# Engineering a nanobody against a HicB-like antitoxin

A surface that mixes acidic and nonpolar side chains poses a problem of desolvation. Covering the nonpolar groups is favorable, but it also strips water from nearby carboxylates and backbone groups, which then need new partners. The target here, a bacterial HicB-like antitoxin domain-containing protein, presented such a surface across its strands, helices and loops.

Target sequence: MAIILKERATALTAIVEPSDGKYVIVCPELDLAAEGDTLEAAFEDLIEMAIDYAEQYMEEYDRFSQSPNRAAHAPFIQAIHAMGSKEHVKTLFT

Starting nanobody (VHH) sequence: QLQLQESGPGLVKPSETLSLTCTVSGGSISSGGYYWGWIRQPPGKGLEWIGHIFRTGRTLYEPSLENRVTISVDTSKNQFSLKLSSVTAADTAVYYCARSRYGPNPLHRGQGTLVTVSS

All structures and binding changes described here were predicted by computer, not measured. Residues are numbered sequentially along each chain, without an antibody numbering scheme. In each round, a script mutated the best design so far, called the parent. The starting nanobody could not be placed on the target with confidence.

Round 1. The CDR1 mutation G33A was predicted to make the nanobody bind more tightly. A defined complex emerged, in which the binder's new alanine lay against target strand residues A33, A34 and E35. Alanine adds a methyl group and restricts the backbone more than glycine does, so it may have both filled a shallow space and steadied the loop. This variant became the parent.

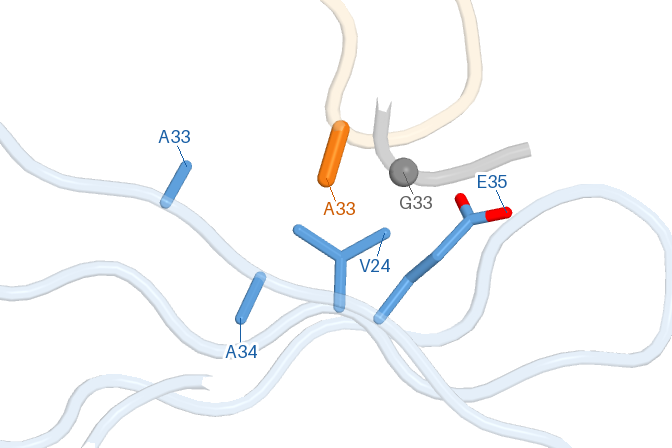
Binder mutation G33A, with the old residue in gray, the new one in orange and target residues V24, A33, A34 and E35 in blue. Throughout, dashed lines are the polar contacts of just the one model drawn; only those that persist from model to model count as bonds in the text.

Round 2. With R58K+R101I, predicted binding was far weaker. In the parent, R58 in CDR2 formed a salt bridge with target D31 and a hydrogen bond to the backbone of target P28, while R101 in CDR3 paired with target D45. The variant had no reliable binding geometry. Lysine retains a positive charge, whereas isoleucine offers a carboxylate no partner, but this round could not separate their effects. Both mutations were discarded.

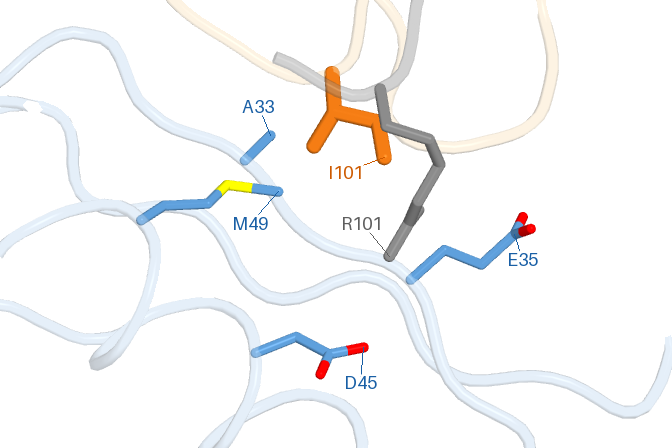
Binder mutation R101I with target residues A33, E35, D45 and M49.

Round 3. Y61M, in CDR2, left computed binding essentially unchanged. Tyrosine and methionine each formed a hydrogen bond to target N69 through the binder's main chain. Such a bond does not require a particular side chain, which probably explains the tolerance. The parent kept Y61.

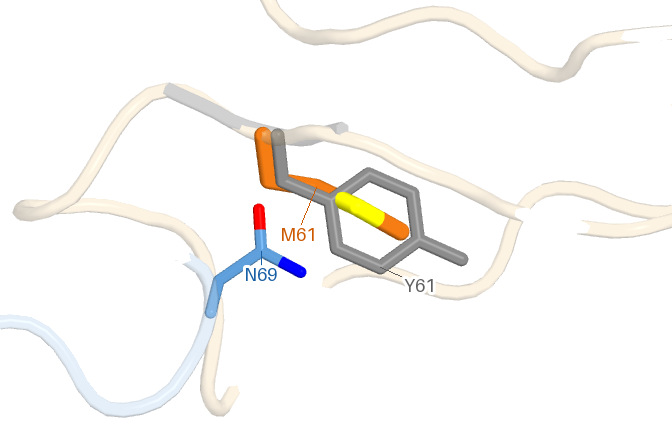
Binder mutation Y61M beside target N69.

Round 4. A33Q+R58K was expected to reduce affinity sharply. Binder A33 had rested on the target strand from A33 to E35, and binder R58 had engaged target P28 and D31, but the variant could not be positioned reliably. Glutamine may have been too long for the space that held alanine. Because R58K was also present, the cause remained uncertain, and neither mutation was kept.

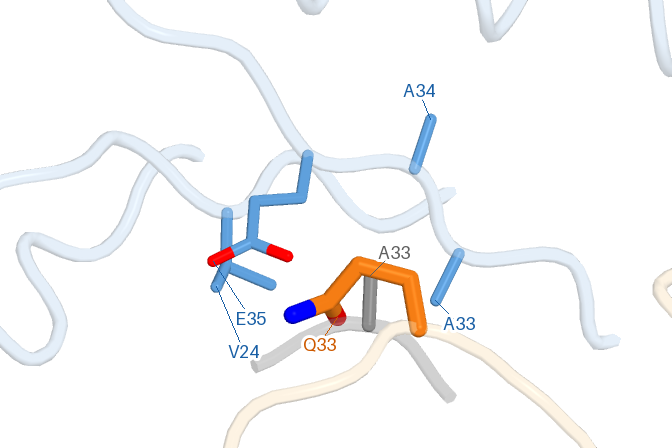
Binder mutation A33Q with target residues V24, A33, A34 and E35.

Round 5. Predicted binding stayed about the same with Y102N in CDR3. The tyrosine had only grazed target M49, and the asparagine made no persistent contact, so there was apparently little to lose. Elsewhere, binder E66 came against target S67 and binder R101 gained a salt bridge with target E35, without a net benefit. The parent was retained.

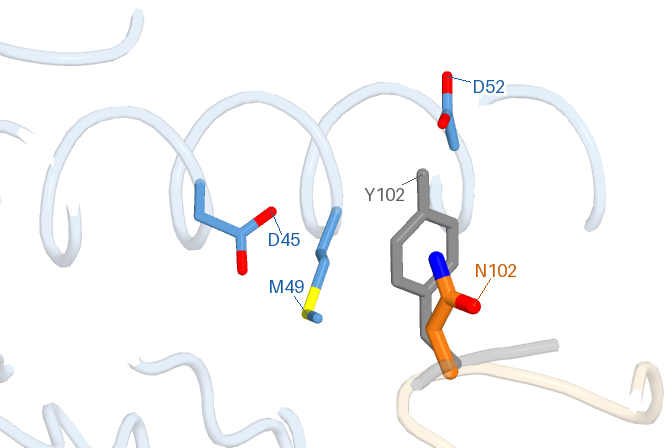
Binder mutation Y102N with target residues D45, M49 and D52.

Round 6. Computed binding went down steeply with A33R. The close fit of the binder's alanine against target A33, A34 and E35 gave way to an uncertain placement. Although arginine could in principle pair with the nearby glutamate, its bulk probably prevented CDR1 from approaching the strand. This interpretation also fit the glutamine variant of round 4. Alanine stayed.

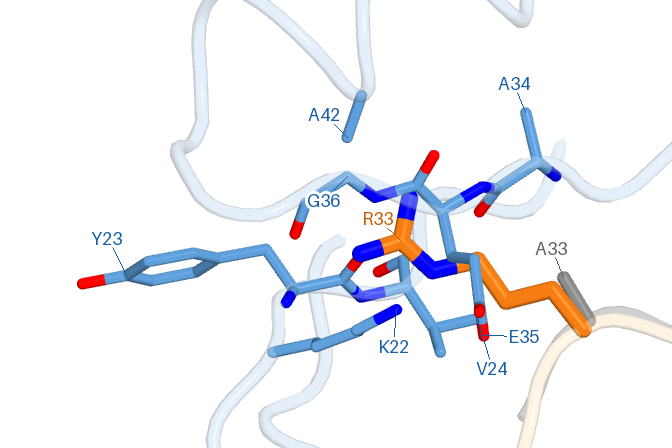
Binder mutation A33R, overlaid on the parent's pose, with target residues including K22, Y23, V24, A34 and E35.

Round 7. The CDR2 variant R55F was predicted to bind more weakly. Binder R55 had formed a salt bridge with target E17, and with phenylalanine there was no well-defined complex. Either the loss of the charge pair or the arrival of a rigid, nonpolar ring beside a carboxylate could have been responsible. The mutation was dropped.

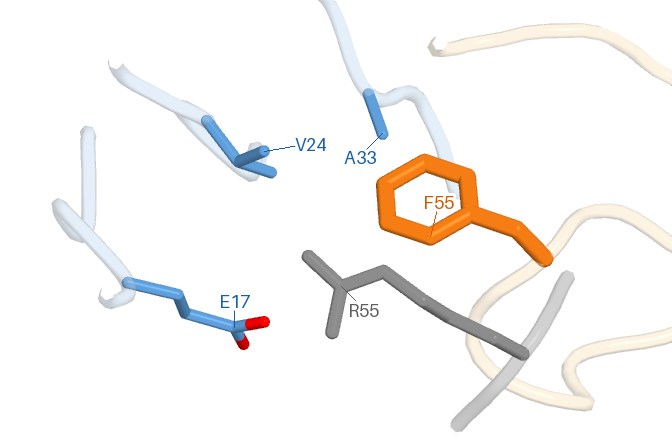
Binder mutation R55F with target residues E17, V24 and A33.

Round 8. R58Y had little effect on expected affinity. Tyrosine leaned against target D31, replacing the arginine's salt bridge to that residue and its hydrogen bond to target P28. Binder Y102 gained contact with target D52 and a hydrogen bond to the backbone of target Y53, while binder S31 lost its bond to target D20. Position 58 therefore seemed not to require a positive charge, although these shifts may have offset one another. The parent was unchanged.

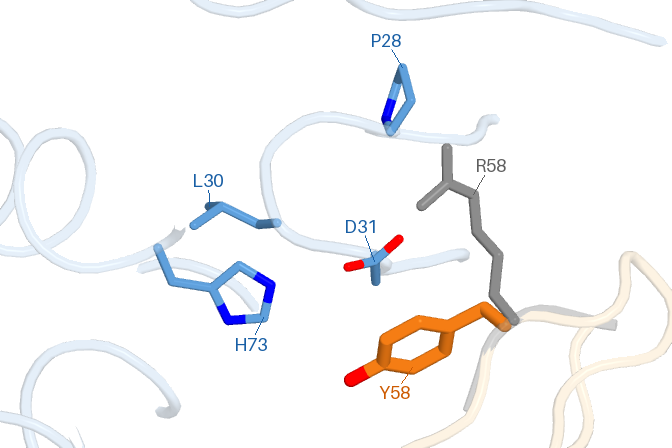
Binder mutation R58Y with target residues P28, L30, D31 and H73.

Round 9. R101G made predicted binding much weaker. It removed the side chain that paired with target D45, and the nanobody no longer had a dependable orientation. This single mutation pointed to the importance of the arginine, consistent with round 2, though glycine may also have loosened CDR3. R101 was retained.

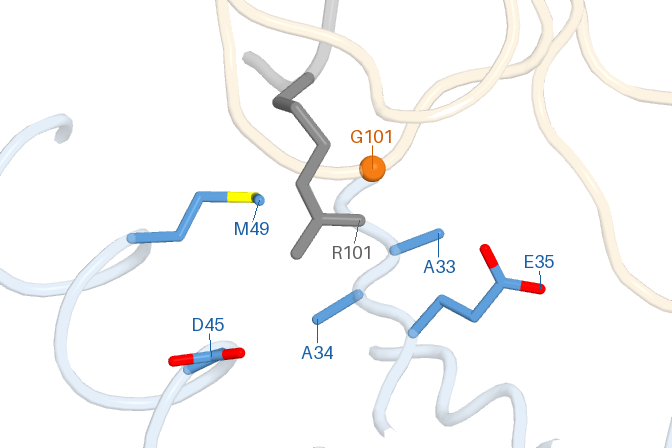
Binder mutation R101G with target residues A33, A34, E35, D45 and M49.

Round 10. R55W was expected to reduce affinity. Like phenylalanine, tryptophan could not reproduce the salt bridge to target E17, and the arrangement of the complex again became uncertain. Both substitutions removed a charge while adding a ring, so they could not distinguish a need for arginine from an intolerance of aromatic bulk. The parent stood.

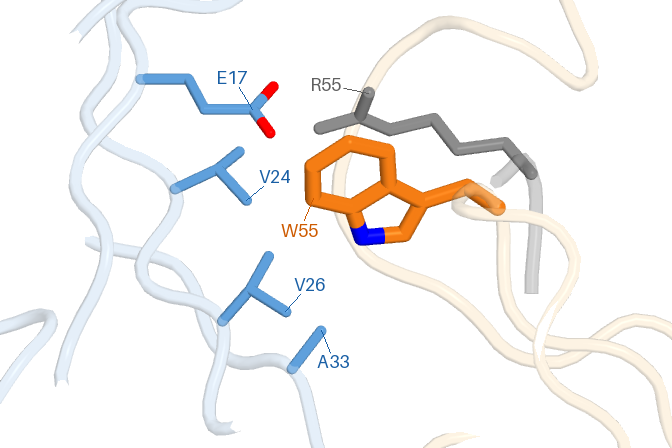
Binder mutation R55W, overlaid on the parent's pose, with target residues E17, V24, V26 and A33.

Round 11. With R58M+G103K, predicted binding was far stronger. Methionine gave up the arginine's polar bonds and settled against target V26 and D31. In CDR3, where G103 had made no lasting contact, lysine formed a salt bridge with target D52. Binder E66 also met target S67, and binder R101 paired with target E35. A flexible nonpolar chain suits valine, and an amine suits an acidic helix, so either mutation or both could have contributed. The double mutant became the parent.

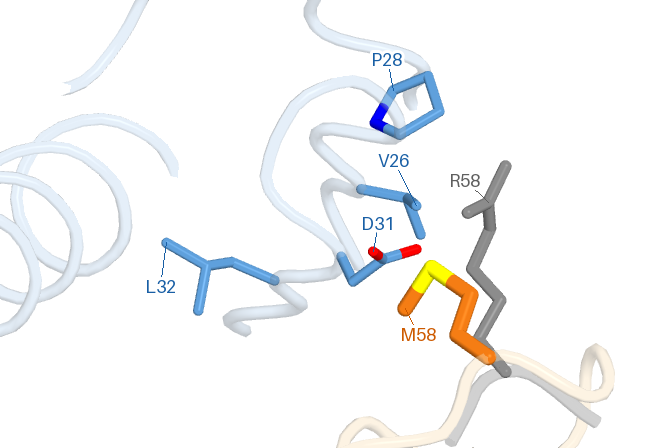
Binder mutation R58M with target residues V26, P28, D31 and L32.

Round 12. Computed binding held roughly steady with K103H. The salt bridge to target D52 disappeared, and histidine merely brushed target D45. That bridge thus appeared dispensable, suggesting that the previous gain came from M58, from replacing the flexible glycine at binder position 103, or from both. Lysine was carried forward.

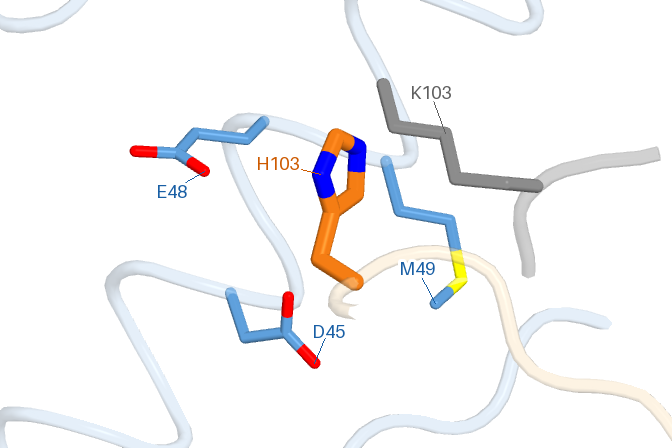
Binder mutation K103H, with the parent overlaid on the new pose, beside target residues D45, E48 and M49.

Round 13. Y102F was expected to enhance affinity. In this parent, the tyrosine contacted target M49 and formed hydrogen bonds to target Q56 and the backbone of target Y53. Phenylalanine instead nestled among target L32, M49 and Y53, so removing the hydroxyl probably let the ring sit better in this hydrophobic patch. Binder Y35 gained a hydrogen bond to the backbone of target D31, and binder K103 pressed against target D52, while binder R101 lost its bridge to target E35. The mutation was adopted.

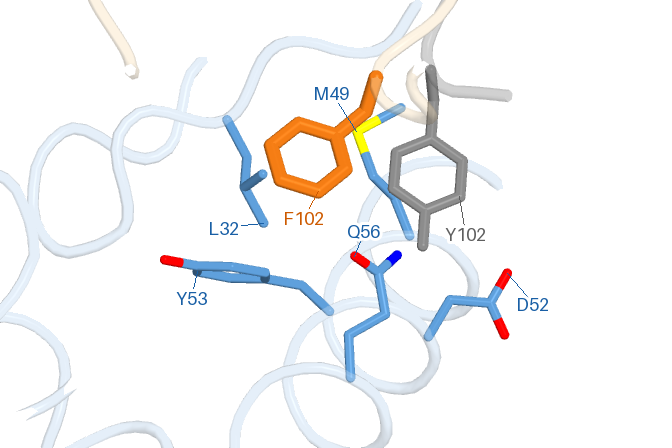
Binder mutation Y102F with target residues L32, M49, D52, Y53 and Q56.

Round 14. The CDR2 variant T59Y was predicted to bind more tightly. The main-chain hydrogen bond to target N69 survived, and the tyrosine also lay against that residue. A broad ring can cover more of a loop than threonine can, and it plausibly added surface around an existing bond. This variant became the parent.

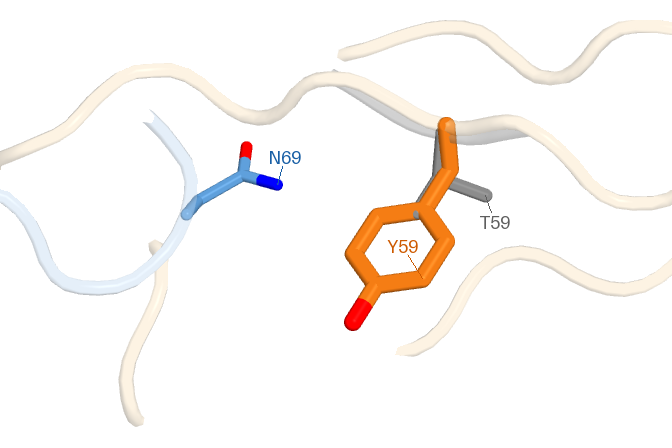
Binder mutation T59Y beside target N69.

Round 15. R55N produced no appreciable change in predicted binding. Asparagine lost the salt bridge to target E17 and found no stable contact in its place. The losses in rounds 7 and 10 were therefore more likely due to aromatic bulk than to the missing charge, although the improved parent may simply have been more forgiving. R55 was kept.

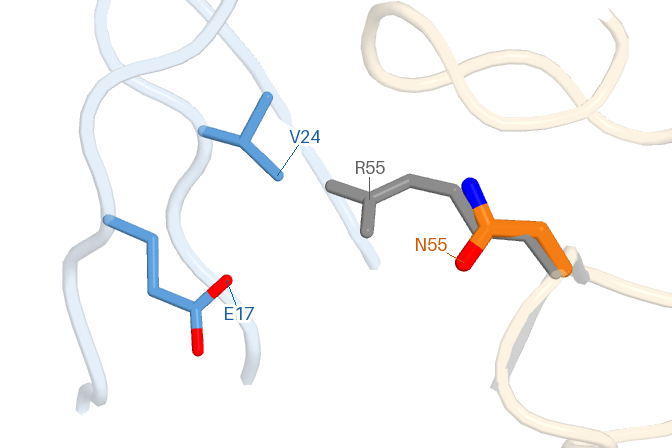
Binder mutation R55N with target residues E17 and V24.

Round 16. Computed binding went down with Y35H+F102G. In CDR1, histidine touched target A33 but lacked the tyrosine's hydrogen bonds to the backbone of target D31 and A33. Glycine at binder position 102 gave up the contacts with target L32, M49 and Y53. Binder S31 and G32 also lost their hydrogen bonds to target D20 and S19, respectively. Each mutation removed plausible support, so the loss could not be assigned to one, and both were rejected.

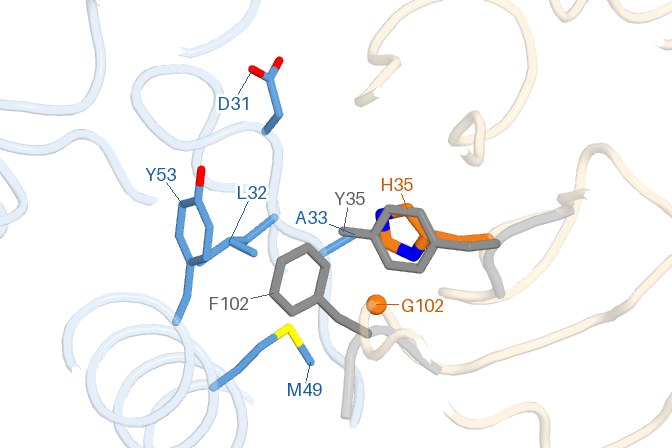
Binder mutations Y35H+F102G with target residues D31, L32, A33, M49 and Y53.

The best design was the parent established in round 14, carrying G33A+R58M+T59Y+Y102F+G103K. It had a confidently modelled interface and was predicted to bind far more tightly than the starting nanobody.

Final sequence: QLQLQESGPGLVKPSETLSLTCTVSGGSISSGAYYWGWIRQPPGKGLEWIGHIFRTGMYLYEPSLENRVTISVDTSKNQFSLKLSSVTAADTAVYYCARSRFKPNPLHRGQGTLVTVSS

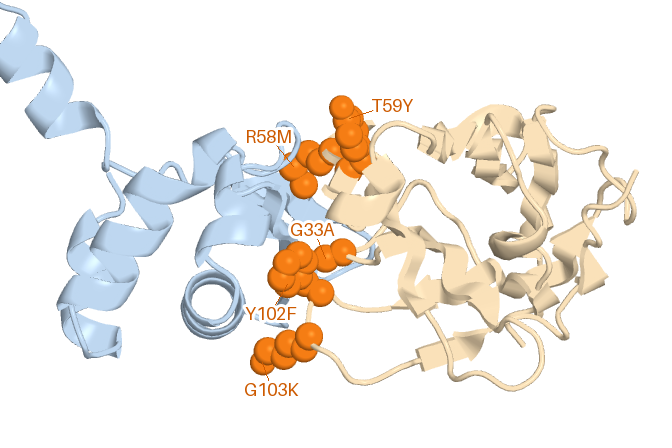
The final complex, with the target in pale blue, the binder in pale orange and the side chains that differ from the start as orange spheres.

For this target, the predictions favored a close fit along the strands. Alanine at binder position 33 lay against target V24, A33, A34 and E35 and bonded to E35 through its main chain. Nearby, binder Y35 formed hydrogen bonds to the target backbone, binder S31 and G32 held target D20 and S19, and binder F54 covered target A33. Methionine suited binder position 58, beside target V26, D31 and L32, although its benefit was never isolated.

At the helices, the predictions favored arginine at binder position 101, which paired with both target E35 and D45 in the final model, and phenylalanine at 102 for the hydrophobic patch. Along the target loop containing N69 and R70, they favored main-chain hydrogen bonds from binder positions 59 and 61, with tyrosine at 59. Binder framework residues E62, P63 and E66 extended the interface to target R63, F64 and S67, but were not varied.

The changes to avoid, according to the predictions, were long side chains at binder position 33, aromatic rings at 55, loss of arginine at 101, and the joint replacement of Y35 and F102 with histidine and glycine. Salt bridges from binder positions 55, 58 and 103 appeared replaceable. Even on this acidic surface, predicted affinity seemed to depend more on close packing and one well-placed arginine than on pairing every carboxylate.